Designing a minibinder for a DksA C4-type domain-containing protein

The binder covers a helical surface of a DksA C4-type domain-containing protein from the Parcubacteria group. Acidic side chains dominate this surface, interspersed with lysines and a few nonpolar residues. All structures here are computed, as is every verdict on whether a mutation strengthens, weakens or maintains binding; nothing was measured.

Target sequence: MKDIQEIFDRIQEKKQKQKELKMSYKDALETTPGYKEAVENLQTARAKKKELELSVQEDFSSEFQQLEDIKDDIDTDNQMLSDLALTTIMKGEPIEITDKYESNYEPVFSVKFKKMN

Starting binder, 93 residues: LEELIRELKEEISDLKTIKRGFHTAMRIFERLAVEVERAIAAVDDDDEEEKERLKAKVAFYKAVYSVLKKGVKGVKNGIYLLKVALFQAEQAQ

Each round mutates the current lead, initially this starting binder, and is compared with it.

What does R31T+F87E do?

Prediction: It comes out behind, and the complex cannot be modelled reliably. In the lead, Arg31 on the binder's first helix lies against target Leu54 and forms a salt bridge with Glu58, while Phe87 on the second helix covers target Leu84. Losing either nonpolar contact, or the charge pair, could be responsible.

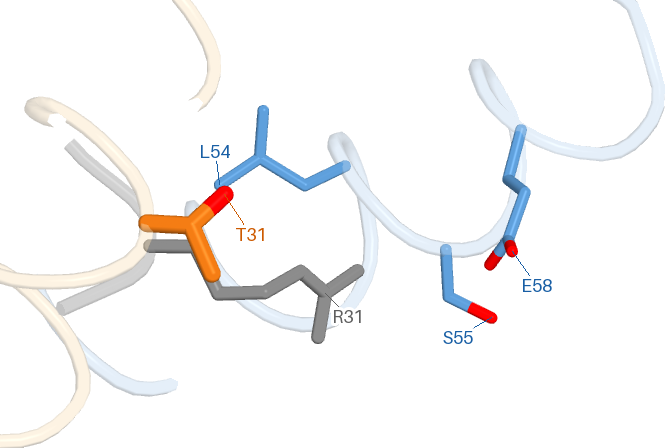
R31T near target Leu54, Ser55 and Glu58, with the old side chain gray, the new one orange and target residues blue. Dashes in these pictures mark polar contacts in a single prediction; a bond that most other predictions lack is treated as absent in the text.

How does V34E+I79T fare?

Prediction: This pair falls far behind, with no dependable binding pose. Binder Val34 rests against target Lys50 and Glu51, and binder Ile79 grazes target Thr76. Both mutations make nonpolar positions polar, and the new glutamate may also repel the target's Glu51.

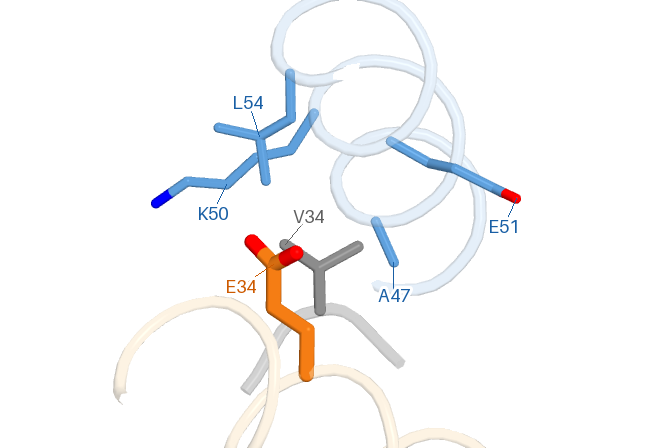
V34E with target Ala47, Lys50, Glu51 and Leu54.

What about K19A+K83F?

Prediction: The combination is predicted to be harmful, and the binder's placement becomes uncertain. Binder Lys19 pairs with target Asp69 and Asp72, while binder Lys83 pairs with target Asp73 and Asp77 and hydrogen-bonds to Thr76. Removing both charges probably weakens the match to this acidic stretch.

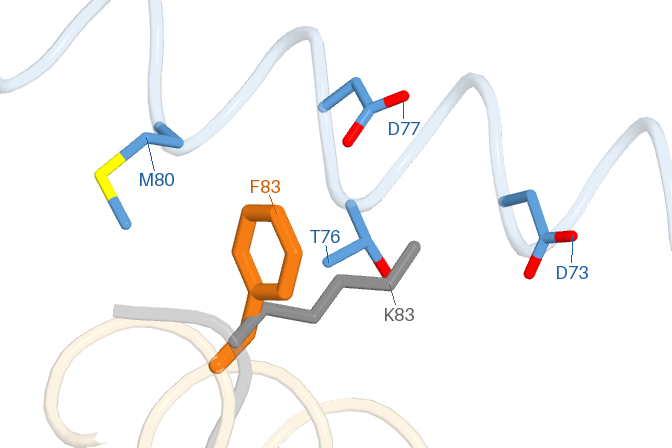
K83F with target Asp73, Thr76, Asp77 and Met80.

What happens with R31K+N77E?

Prediction: The design drops far behind and yields no trustworthy complex. Lysine keeps the charge of binder Arg31 but may not reach target Glu58 as well. Binder Asn77 only brushes target Gln79, yet a glutamate there adds negative charge near an acidic surface. Either could explain the loss.

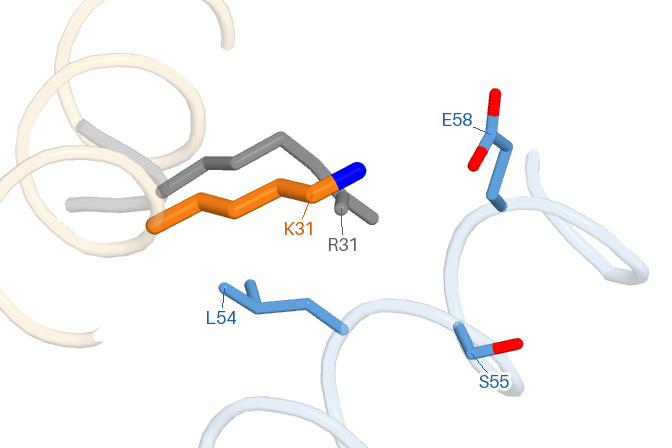
R31K, laid onto the earlier design's pose, with target Leu54, Ser55 and Glu58.

Where does N77Q+Y80T land?

Prediction: It lands far behind, without a reliable pose. Binder Tyr80 spans target Thr76, Gln79 and Met80 and hydrogen-bonds to Asp83. Threonine may cover too little in this version of the binder, although the change at the marginal Asn77 cannot be excluded.

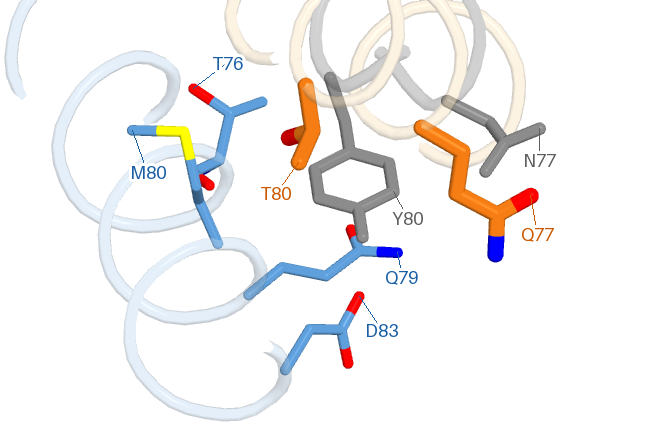
Y80T and N77Q, laid onto the earlier design's pose, with target Thr76, Gln79, Met80 and Asp83.

What is the effect of R27N+E30R?

Prediction: The variant comes out behind, its docking unresolved. Binder Arg27 pairs with target Glu68, and binder Glu30 pairs with target Lys50 while touching Leu54. Neutralizing one charge and reversing the other likely spoils these complementary pairings.

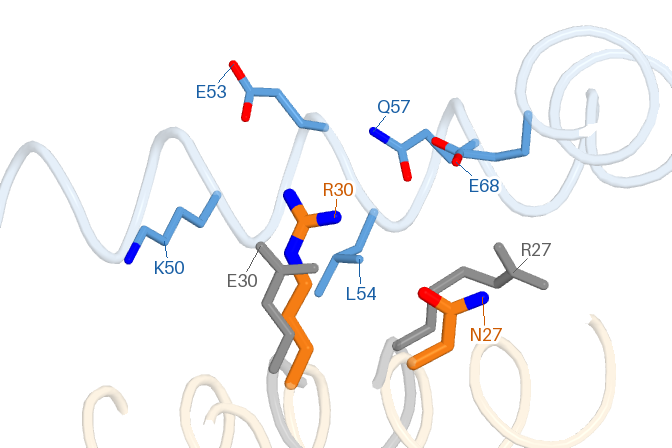
E30R and R27N with target Lys50, Glu53, Leu54, Gln57 and Glu68.

What does K83Y change?

Prediction: It is predicted to be harmless, about level with the lead, which stays. Tyrosine still leans on target Thr76 but gives up the hydrogen bond there and the salt bridges to Asp73 and Asp77. Binder Val84 also leaves target Met80. Those bridges seem dispensable, which casts suspicion on K19A in the earlier pair without isolating it.

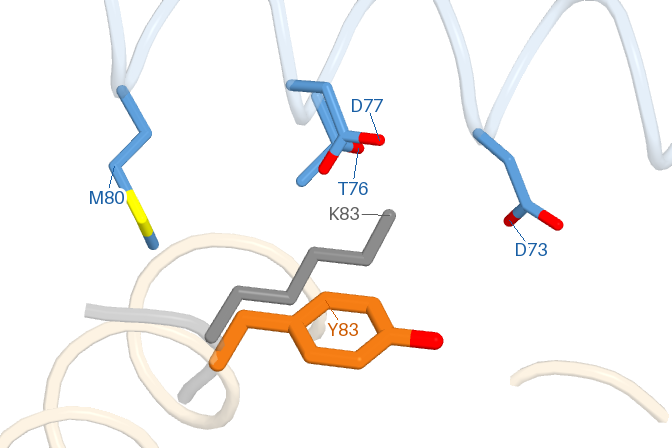
K83Y with target Asp73, Thr76, Asp77 and Met80.

How does F87Y compare?

Prediction: The two designs come out about even, so Phe87 stays. The binder's ring shifts from target Leu84 to Met80, apparently trading one nonpolar contact for a comparable one.

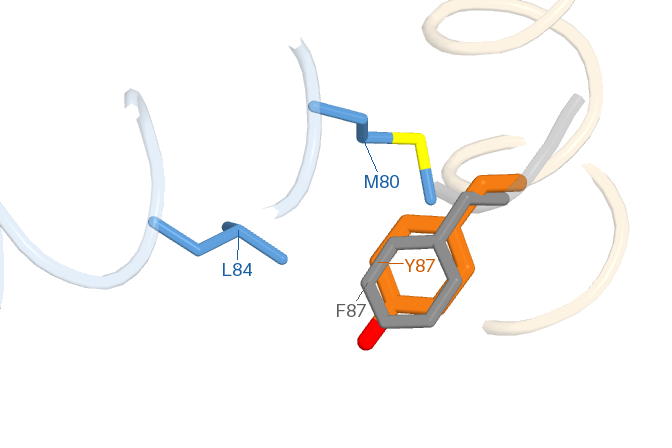
F87Y with target Met80 and Leu84.

What follows from R31E+R38D?

Prediction: A large setback follows, and no credible complex emerges. Binder Arg31 and Arg38 form salt bridges with target Glu58 and Glu51, respectively. Acidic replacements would plausibly turn attraction into repulsion.

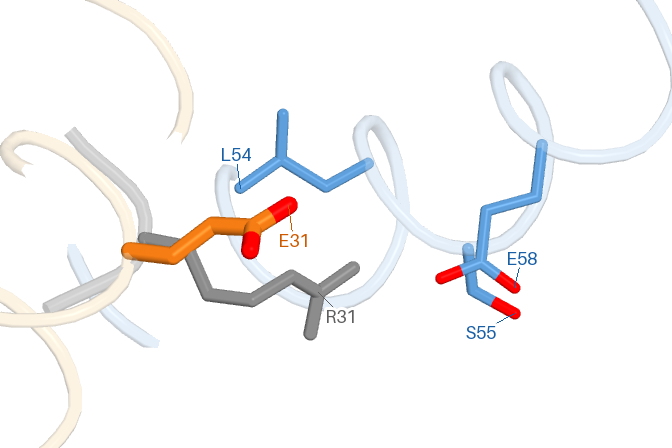
R31E with target Leu54, Ser55 and Glu58.

What does K76L do?

Prediction: It comes out far ahead and becomes the current lead. Binder Lys76 paired with target Asp72 and Asp75 but sat close to the like-charged target Lys71. Leucine instead nestles against target Asp72 and Thr76, while binder Ile79 settles onto target Thr76 and binder Tyr80 onto target Asp83. Closer packing and relief from repulsion appear to outweigh the lost salt bridges.

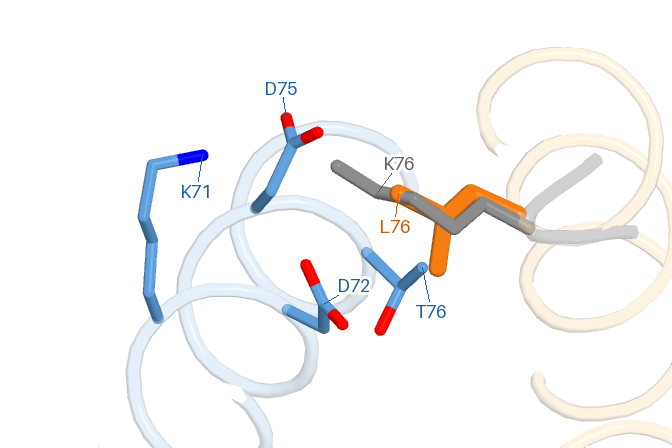
K76L with target Lys71, Asp72, Asp75 and Thr76.

How does K19E+I79K fare?

Prediction: This pair is predicted to be very harmful, leaving the pose undetermined. Glutamate puts negative charge where binder Lys19 met target Asp69 and Asp72, and lysine replaces the nonpolar Ile79 against target Thr76. Both changes are plausible causes.

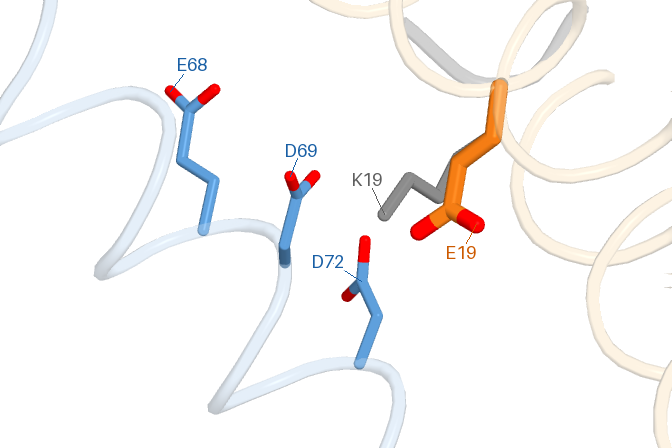
K19E with target Glu68, Asp69 and Asp72.

What about R20M?

Prediction: It comes out behind. Binder Arg20 forms a salt bridge with target Asp69, whereas methionine only rests against target Gln65. Because this mutation stands alone, it is good evidence that the position prefers arginine, probably for its charge.

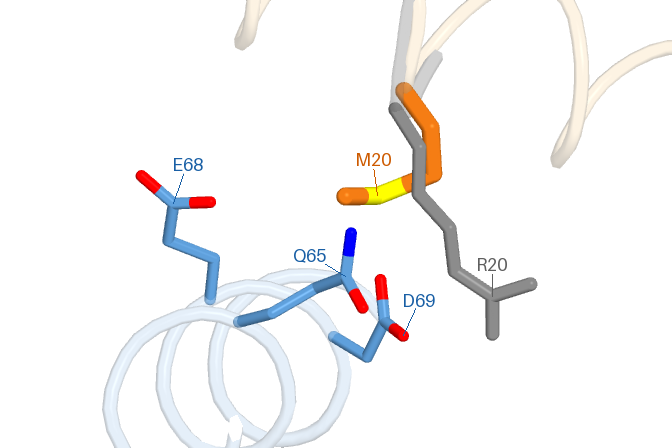
R20M with target Gln65, Glu68 and Asp69.

Where does E37I+V84K land?

Prediction: It moves ahead, and both mutations are carried forward. Isoleucine keeps the contact of binder Glu37 with target Ala47, a nonpolar partner that should suit it. Binder Lys84 retains valine's contact with target Met80 and adds a salt bridge to Asp83. Elsewhere, binder Val34 gains target Ala47, binder Arg38 leaves it, binder Glu30 leaves target Leu54, and binder Lys55 approaches the like-charged target Lys36. The credit cannot be divided between the mutations.

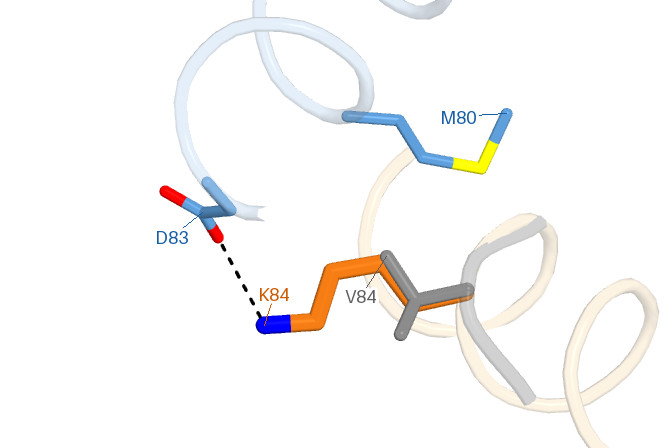
V84K with target Met80 and Asp83.

What happens with R38L+Y80V?

Prediction: The pair is predicted to be helpful and joins the current lead. Binder Leu38 trades arginine's salt bridge with target Glu51 for packing against Ala47 and Lys48. Binder Val80 keeps target Thr76 and Gln79 but releases Met80 and Asp83, and binder Lys55 loses a salt bridge to target Glu40. These contacts do not readily explain the gain, though binder Lys84, already engaging target Met80 and Asp83, may make the tyrosine unnecessary.

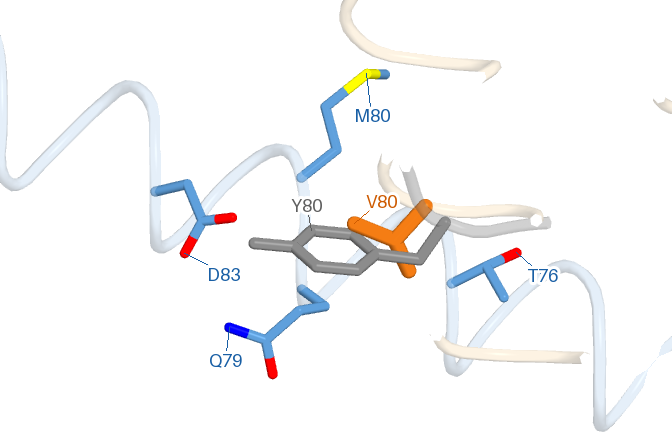
Y80V with target Thr76, Gln79, Met80 and Asp83.

What is the effect of R20Q+L76F?

Prediction: The design slips behind. Binder Gln20 replaces the salt bridge to target Asp69 with a hydrogen bond to Glu68. Binder Phe76 moves off target Asp72 to touch Asp75, Thr76 and Gln79. Binder Lys19 also loses target Asp69, and binder His23 loses packing against target Glu68. The result echoes R20M, but the bulkier ring may contribute.

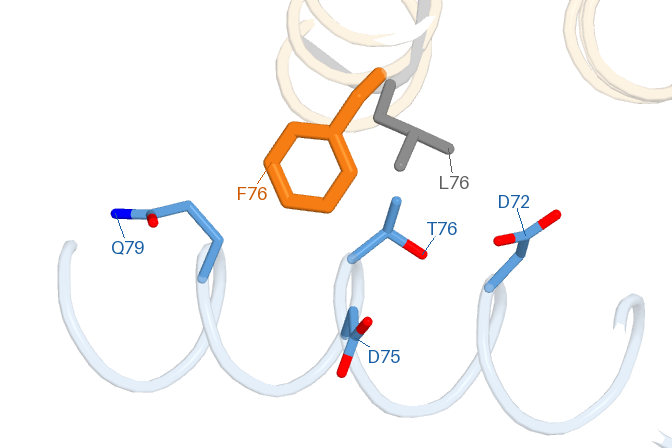
L76F with target Asp72, Asp75, Thr76 and Gln79.

How does L76G+K83R compare?

Prediction: It comes out far behind. Binder Gly76 scarcely reaches target Thr76, giving up leucine's packing and possibly loosening the helix. Binder Arg83 keeps bonds to target Thr76 and Asp77 but loses Asp73. Binder Lys19 loses target Asp69, and binder Phe87 shifts from target Leu84 to Met80. Since position 83 tolerated tyrosine, glycine is the likelier cause, though it is not tested alone.

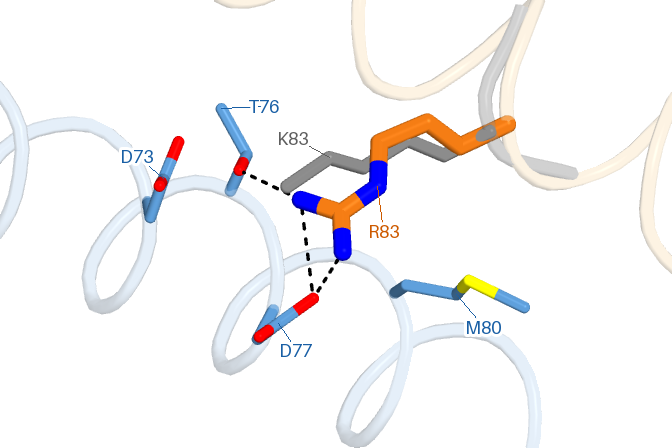
K83R with target Asp73, Thr76, Asp77 and Met80.

What does K55R+V80T change?

Prediction: The pair is predicted to be harmless but no better, so it is not kept. Binder Arg55 makes a salt bridge with target Glu40, which lysine only skimmed. Binder Thr80 touches target Gln79 and Met80 rather than Thr76 and Gln79. Its tolerance here suggests that the earlier N77Q+Y80T loss depended on the partner mutation or the surrounding sequence.

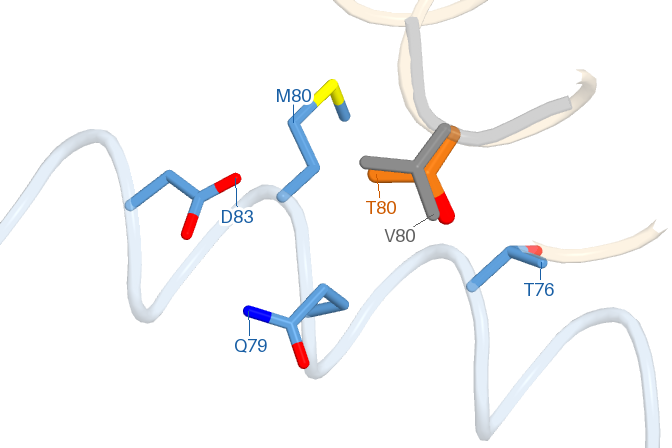
V80T with target Thr76, Gln79, Met80 and Asp83.

The best design overall carries E37I+R38L+K76L+Y80V+V84K. It comes out far ahead of the start in the prediction, with a confidently modelled interface.

Final sequence: LEELIRELKEEISDLKTIKRGFHTAMRIFERLAVEVILAIAAVDDDDEEEKERLKAKVAFYKAVYSVLKKGVKGVLNGIVLLKKALFQAEQAQ

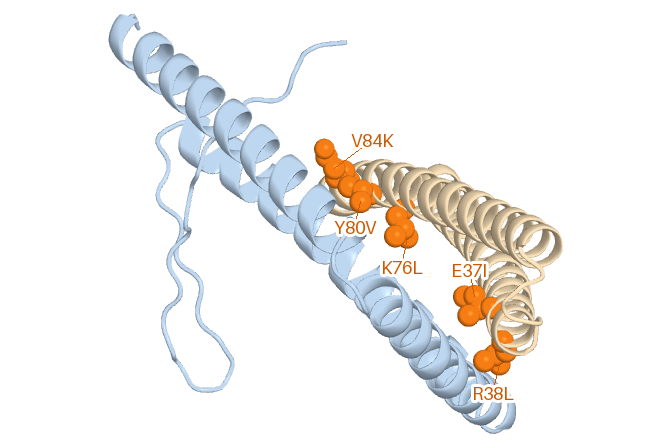
The final complex, with the target pale blue, the binder pale orange and side chains that differ from the start as orange spheres.

What does this target want from a binder?

On the binder's first helix, the predictions favor positive residues at 16, 19, 20, 27 and 31, facing target Asp73, Asp72, Asp69, Glu68 and Glu58. Only Arg20 is tested alone, and Lys16 is never varied. Binder His23 and Glu30 supply polar partners for target Asp72 and Lys50, while nonpolar Val34, Ile37 and Leu38 surround target Ala47.

On the second helix, the clearest preference is leucine at 76, beside Ile79 and a compact residue at 80, around target Thr76. Binder Lys84 complements target Met80 and Asp83, position 83 accepts lysine or tyrosine, and 87 accepts phenylalanine or tyrosine. The predictions argue against adding acidic residues across this interface, removing the charge at 20, or placing lysine or glycine at 76. More salt bridges do not guarantee better predicted binding, even on so acidic a surface.